Designing a nanobody against dihydroneopterin aldolase

The surface this nanobody covers is a largely polar patch on dihydroneopterin aldolase from an unclassified Oceanicaulis. It takes in a short helix, a loop bearing arginine and lysine, the neighbouring strands, and the end of another helix with its adjoining loop. All structures and outcomes here are computed, not measured, with each effect drawn from a comparison of predicted complexes.

Target sequence: MPKIEIELAGVHQMVSLGVYDEERARKQQVRMDITIVLRELPREDDISATANYDDVAAAAREVATSKHFDLIERMAIEVAERLKTLKHVDSVRVRIRKIPSVLECDELYASVEM

Starting nanobody sequence: QVKLQESGGGLVQPGESLTLSCAVSVRSFSEYYLGWYRQAPGKQREMVASINIDDDPVYLDSVKGRFTVSRDNTKNTVKLQMNSLKPEDTAIYYCNANGGRGYTDEDYWGQGTQVTVSS

Computed backbone of the complex, before any changes:
């Protein structure tokens, strides 16, 4: 059964995130990778037949910047919950990536599917 | 045009109090971290207090219990109440607005106000 995915890779956003003092003193940049699976194949070549990627990005940014999140996992969950409410959306995957403040690794991320 | 203007600095005796205030002209003021940094002669600038978008503060350890940062989103101001001042608190104090709702790190600074605690 054919599926259509829309992916926004690396949506940059300055957010209020984390529990460490340095994280509580300054905003951090995150990158969001968002995958939307459409409920149906678009029957028309028209923006109303799909999930508008501008609306997807705007909704994700609105949630991610709405408050301070202690946990990157909670930010990912709340973004995914909001995106699931958008028209034409069947399922979503949200991955939020950051450079860790303390751990010596390249990236830390949380991913959620709904 | 973004402007940050500090006021309230001055010369005081040990144990006295001062209130610093900063007027911040940015769009979407409520989306910024607001903070106070200080720099003594010959030292690196250090964070004194910062307050996030949810009004949760963080403080330098040596000022905890003595200093209180607060923000007023209706007046676009951030204040630092400095109690029990010590000579080691002598520095130029800078107001800072950080982050915003943009895609890249935004960092705005005031010109600074001198705080001198005598002796």
């Amino acid at each position: 059964m054919p599926k259509i995915e829309i992916e926004l890779a690396g949506v940059h956003q300055m957010v209020s995130l984390g529990v460490y003092d340095e994280e509580r003193a300054r905003k951090q940049q995150v990158r969001m990778d968002i995958t939307i699976v459409l409920r149906e194949l678009p029957r028309e070549d028209d923006i109303s037949a799909t999930a508008n990627y501008d609306d997807v990005a705007a909704a994700a940014r609105e949630v991610a910047t709405s408050k301070h999140f202690d946990l990157i996992e909670r930010m990912a969950i709340e973004v995914a919950e909001r995106l699931k409410t958008l028209k034409h959306v069947d399922s979503v995957r949200v991955r939020i990536r950051k450079i860790p403040s303390v751990l010596e690794c390249d990236e830390l991320y949380a991913s959620v599917e709904m | 045009q973004v402007k940050l203007q500090e006021s309230g600095g001055g010369l005081v005796q040990p144990g006295e109090s001062l209130t610093l205030s900063c007027a911040v002209s940015v769009r979407s003021f409520s989306e910024y971290y607001l903070g106070w940094y200080r720099q003594a002669p010959g030292k690196q600038r250090e964070m004194v207090a910062s307050i996030n978008i949810d009004d949760d503060p963080v403080y330098l350890d040596s000022v905890k219990g003595r200093f209180t940062v607060s923000r007023d989103n209706t007046k676009n101001t951030v204040k630092l109440q400095m109690n029990s001042l010590k000579p080691e608190d002598t520095a130029i104090y800078y107001c800072n607005a950080n982050g915003g709702r943009g895609y890249t790190d935004e960092d705005y600074w005031g010109q600074g106000t001198q705080v001198t605690v005598s002796s």

Residues are numbered sequentially along each chain, with no antibody numbering scheme. At the start, the binder's CDR1 lies against target S16 and R24 to K27, CDR2 reaches the short helix as well as K67 and H68, and CDR3 meets Q13, M14, R26, K27, Q29 and T65. Every mutation is in the binder, and each variant is built on and compared with the template, the best design so far.

Problem: In which direction do D54H and D105I together shift predicted affinity?

Solution: Sharply downward. In the template, D54 in CDR2 rests against target K67 and H68 and hydrogen bonds to the H68 backbone, while D105 in CDR3 touches target M14 and forms a salt bridge with R26. The variant has no reliable docked arrangement. Removing negative charge beside basic residues may hurt, but the blame cannot be assigned to either mutation.

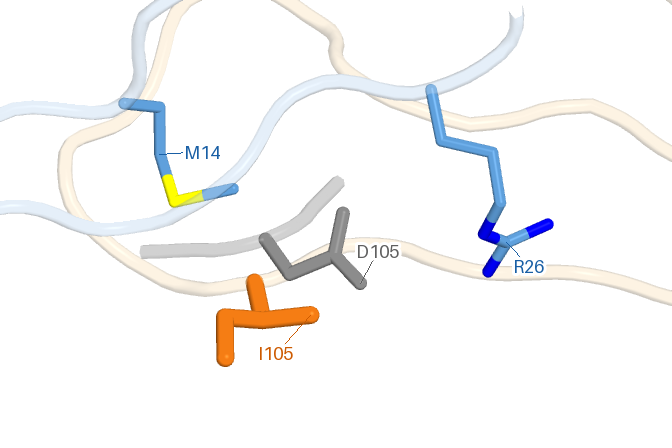
D105I near target M14 and R26, with the old side chain in gray, the new one in orange and target residues in blue. Here and below, any dashes link polar atoms that lie close in one sampled model; the text goes by what most predictions agree on, which may be fewer bonds.

Problem: What's the verdict on Y33W?

Solution: Unfavourable, with weaker predicted binding. Y33 in CDR1 hydrogen bonds to target S16 and lies against both that residue and the stretch from R24 to K27. With tryptophan, the binder's placement becomes uncertain. The larger ring lacks tyrosine's hydroxyl and may fit this well-surrounded spot poorly.

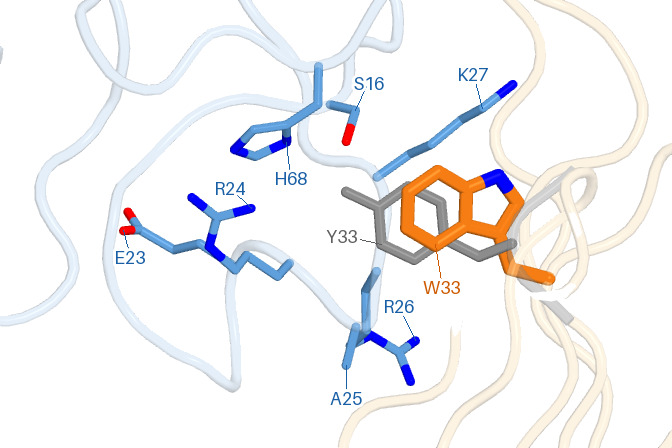
Y33W with target S16, E23 to K27 and H68.

Problem: What's the binding outcome of D105N?

Solution: No meaningful shift is predicted. Asparagine keeps the contact with target M14 but gives up the salt bridge to R26, which gains a hydrogen bond from binder Y37. That bond may compensate, and the charge at position 105 appears dispensable. The template keeps D105.

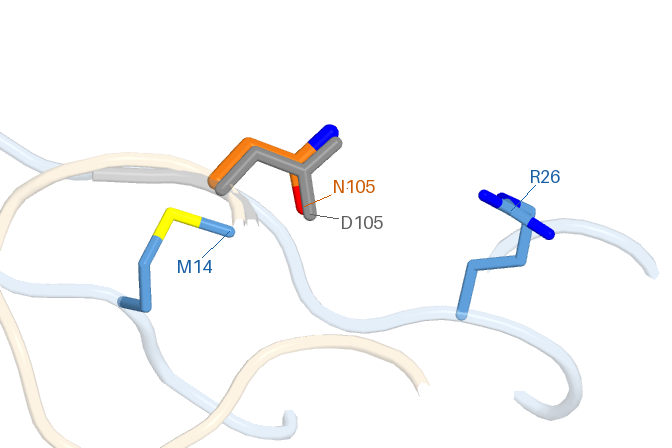
D105N beside target M14 and R26.

Problem: Is the N98H variant predicted to bind the target more strongly?

Solution: No, it is expected to bind far more weakly. N98 in CDR3 sits against target R26 and hydrogen bonds to the K27 backbone. Histidine leaves the complex without a dependable pose. Although it can form hydrogen bonds, its rigid ring may not present them where the amide does.

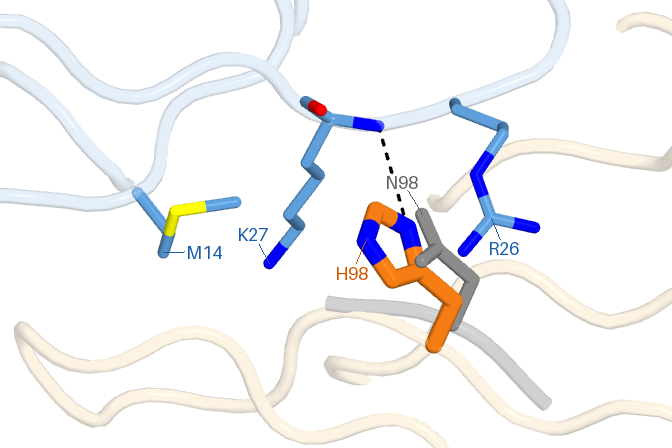
N98H with target M14, R26 and K27.

Problem: Is binding preserved, improved, or reduced following N98L?

Solution: Greatly reduced, by prediction. Leucine is close to asparagine in shape, but its side chain cannot hydrogen bond to the backbone of target K27, and again no convincing complex emerges. Together with histidine, this suggests that the site needs a polar group in the proper geometry.

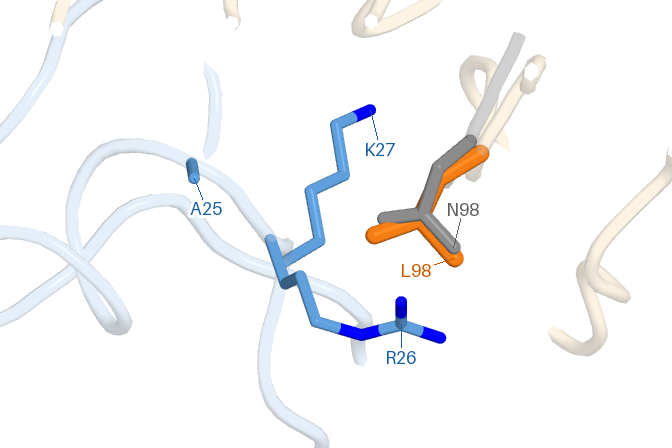
N98L with target A25, R26 and K27.

Problem: Which way does R101N move affinity for the target?

Solution: Upward; predicted affinity rises. R101 in CDR3 has a backbone hydrogen bond to target Q13 and also hydrogen bonds to T65. Asparagine keeps the first, simply rests against T65, and adds a hydrogen bond to K27. Elsewhere, binder D54 loses its packing against target H68. A short, neutral amide plausibly suits the lysine's surroundings better than another long, positive side chain. R101N joins the template.

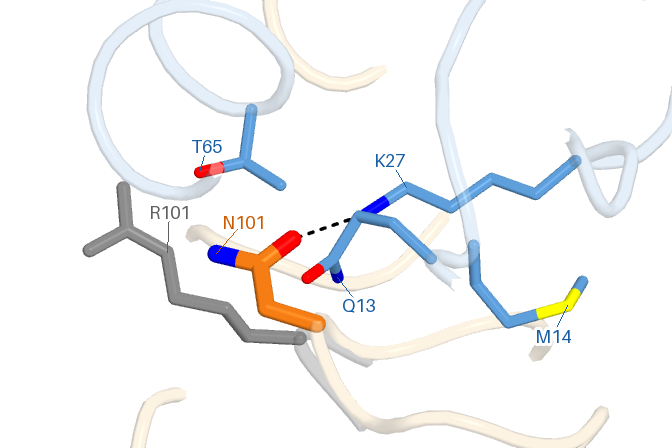
R101N among target Q13, M14, K27 and T65.

Problem: What's the verdict on S50P combined with D107N?

Solution: Unfavourable, as modelled binding weakens. At the base of CDR2, proline still touches target A25 but cannot make serine's hydrogen bond to its backbone. In CDR3, N107 stays against target R26 without aspartate's salt bridge.

The changes spread. Binder Y33 and N98 gain hydrogen bonds to the backbones of target E23 and A25, respectively, while binder P57 loses its backbone bond to R24, V58 its contact with A25, and Y103 its contact with R61. The new bonds apparently fail to cover the losses, and either mutation could be responsible.

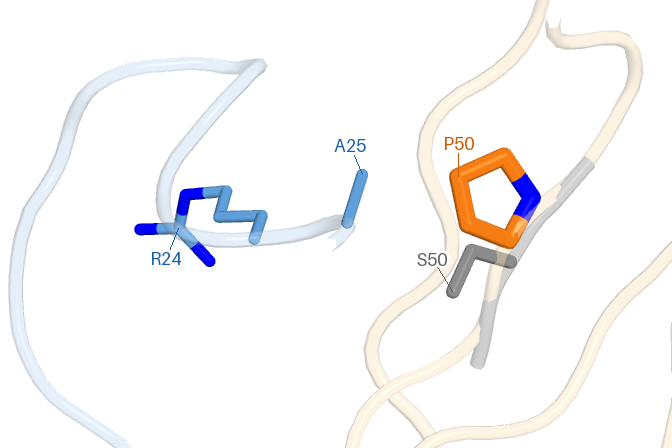
S50P next to target R24 and A25.

Problem: What's the binding outcome of Y103Q?

Solution: A predicted improvement. Y103 in CDR3 makes a backbone hydrogen bond to target Q29 and leans on R61. Glutamine retains both and also reaches target H12. A slimmer, flexible polar side chain may settle between these polar residues more easily than a ring. Y103Q is carried forward alongside R101N.

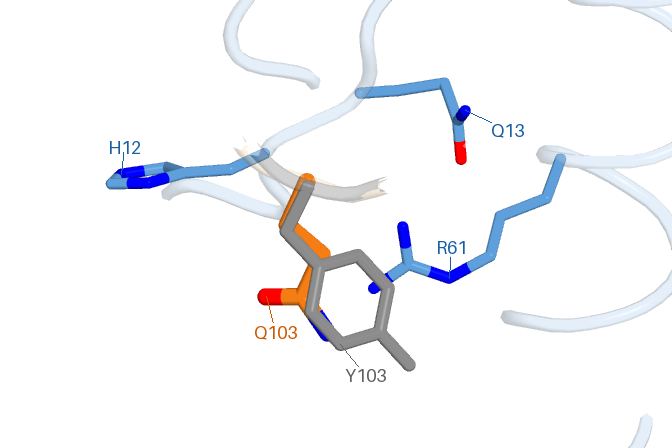
Y103Q with target H12, Q13 and R61.

Problem: Is the G99L variant expected to bind more strongly?

Solution: No, its predicted binding is much weaker. G99 in CDR3 only grazes target M14 and K27, and with leucine there the binder finds no trustworthy position. Slight contact need not mean spare room: glycine may let the loop lie close to the target, or bend in a way leucine resists.

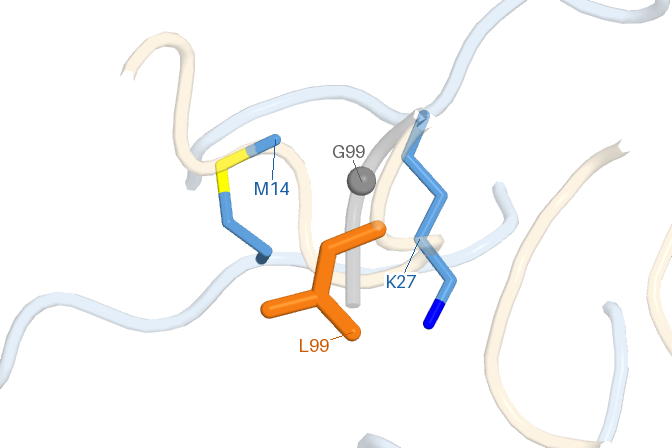
G99L overlaid on the template's pose, with target M14 and K27.

Problem: Is binding preserved, improved, or reduced following V58I and N98Q?

Solution: Improved, according to the prediction. I58 in CDR2 covers the same helix residues as valine, target D21, R24 and A25. Q98 keeps the contact with target R26 and the hydrogen bond to the K27 backbone, and now packs against K27 too. Binder Y33 loses contact with target R24.

Each mutation adds a carbon while keeping the original chemistry, which may give a snugger fit. Neither is tested alone, so the gain belongs to the pair, and both enter the template.

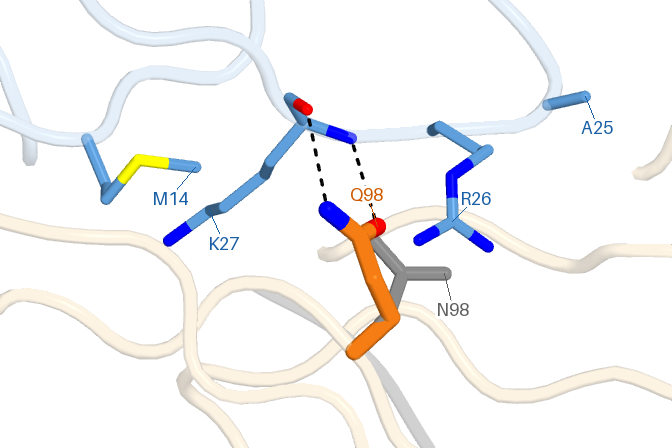
N98Q with target M14, A25, R26 and K27.

Problem: In which direction do Y33H and D107N shift affinity?

Solution: Downward; affinity likely drops steeply. The template's Y33 hydrogen bonds to target S16 and touches S16, A25, R26 and K27, while D107 pairs with R26. The variant cannot be placed with any assurance. Histidine has less reach than tyrosine and asparagine lacks the charge, but their separate effects are unknown.

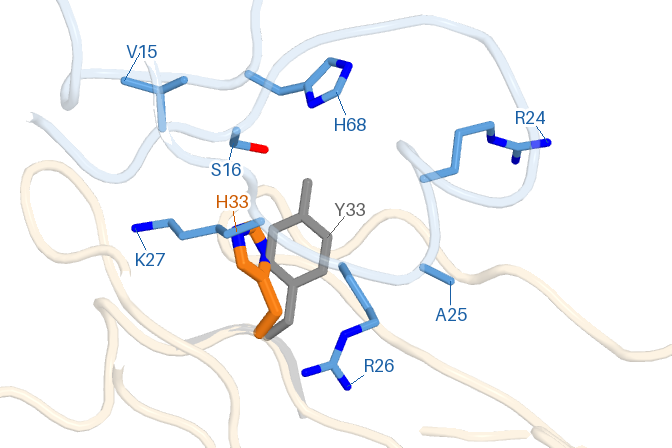
Y33H overlaid on the template's pose, with target V15, S16, R24 to K27 and H68.

Problem: What's the verdict on S50Y?

Solution: Strongly unfavourable, with much weaker predicted binding. Serine sits against target A25, its hydroxyl bonded to that residue's backbone. Tyrosine carries its hydroxyl much farther out on a bulky ring, which probably crowds the helix end. No well-defined complex results.

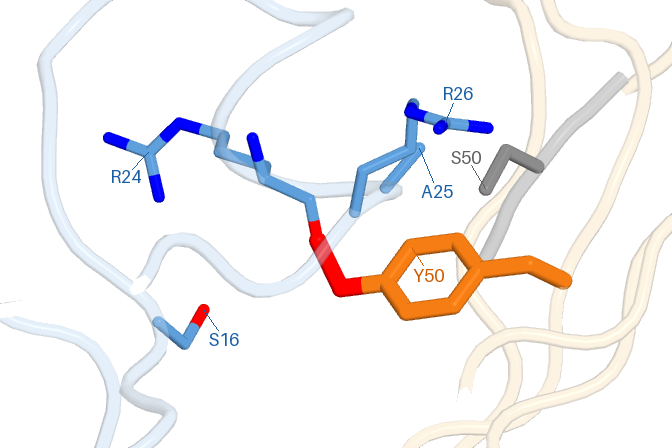
S50Y with target S16, R24, A25 and R26.

Problem: What's the binding outcome of Q98Y?

Solution: A large predicted reduction. Glutamine nestles against target R26 and K27 and bonds to the K27 backbone, whereas tyrosine leaves the docking unresolved. With histidine and leucine also faring badly here, the likeliest reading is that position 98 needs a slender amide to meet that backbone.

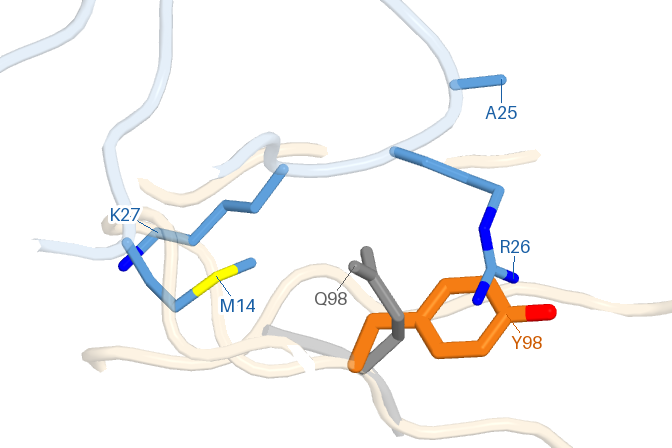
Q98Y overlaid on the template's pose, with target M14, A25, R26 and K27.

Problem: Is the G102Q variant predicted to bind more strongly?

Solution: No, computed binding is far weaker. G102 in CDR3 uses its backbone to hydrogen bond with target Q13 and with the backbone of M14. Glutamine keeps the M14 bond but loses the one to Q13. Adding a side chain may disturb the loop's close approach to this strand, though the lost bond alone hardly explains so large a drop.

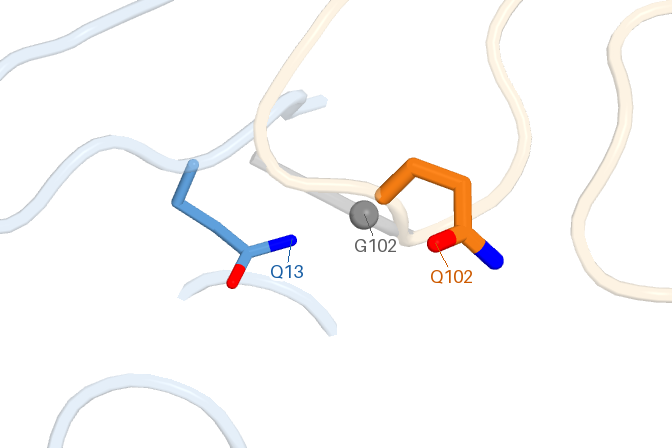
G102Q beside target Q13.

Problem: Is binding preserved, improved, or reduced following D107Y?

Solution: Markedly reduced in the prediction. The salt bridge to target R26 disappears, tyrosine makes no consistent target contact in its place, and binder S50 stops packing against target A25. Both variants carrying D107N also fare worse, albeit with other mutations present. This suggests that the charge at 107 matters more than that at 105, although tyrosine's bulk may contribute here.

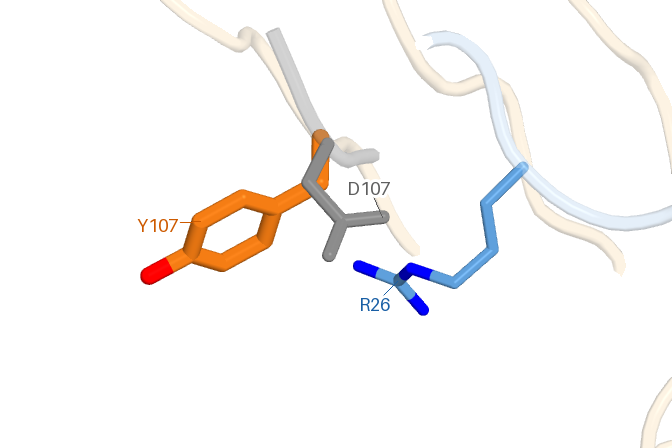
D107Y beside target R26.

Problem: Which way does N101Q move affinity for the target?

Solution: Downward; affinity is expected to fall. Glutamine retains the backbone hydrogen bond to target Q13 but loses asparagine's bond to K27 and its contact with T65. Binder E31 gains a salt bridge to target K27 and Y33 regains contact with R24, without making up the difference. Since both arginine and glutamine trail asparagine, short reach seems important here.

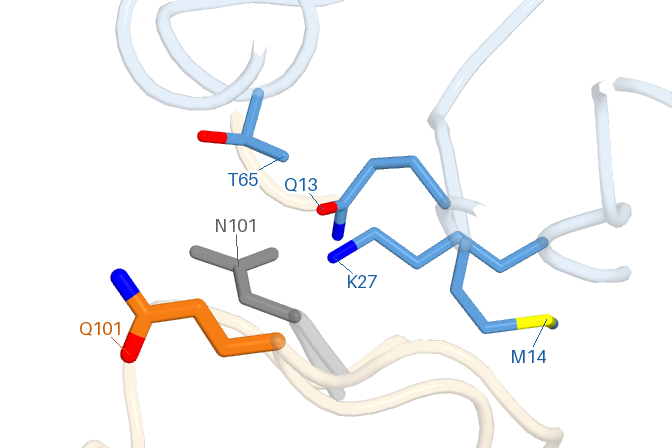
N101Q among target Q13, M14, K27 and T65.

Problem: What's the verdict on S50D?

Solution: Very unfavourable; predicted binding falls a long way. Serine's hydroxyl bonds to the backbone of target A25, and with aspartate the complex has no credible pose. A carboxylate normally cannot donate a hydrogen bond and may be repelled by backbone carbonyls at the helix end. Proline and tyrosine likewise lack a hydroxyl at serine's distance.

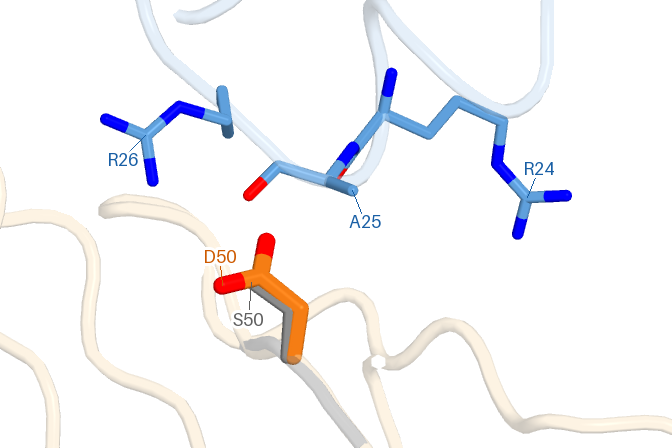
S50D overlaid on the template's pose, with target R24, A25 and R26.

The best design overall carries V58I, N98Q, R101N and Y103Q. It is predicted to bind far better than the starting nanobody, with a confidently modelled interface.

Final nanobody sequence: QVKLQESGGGLVQPGESLTLSCAVSVRSFSEYYLGWYRQAPGKQREMVASINIDDDPIYLDSVKGRFTVSRDNTKNTVKLQMNSLKPEDTAIYYCNAQGGNGQTDEDYWGQGTQVTVSS

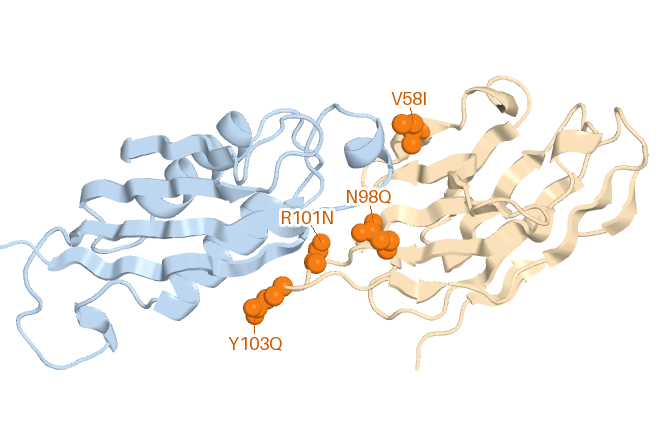
The whole final complex, with the target in pale blue, the binder in pale orange and side chains that differ from the start as orange spheres.

The predictions favor a binder that grips target A25, R26 and K27 with closely fitted polar groups. That means serine at binder position 50 for the A25 backbone, an amide at 98 for the K27 backbone, tyrosine at 33 spanning this stretch and S16, and aspartate at 107 for R26. Position 105 accepts aspartate or asparagine. Isoleucine at 58 covers the short helix, though its benefit is seen only together with glutamine at 98.

Along the target's strands, the predictions favor glycine at binder positions 99 and 102, a short asparagine at 101 between target K27 and T65, and glutamine at 103 against H12, with the CDR3 backbone bonding to Q13, M14 and Q29. They argue against adding side chains to those glycines, placing rings or leucine at 98, bulk or negative charge at 50, tryptophan at 33, longer residues at 101, or tyrosine at 107.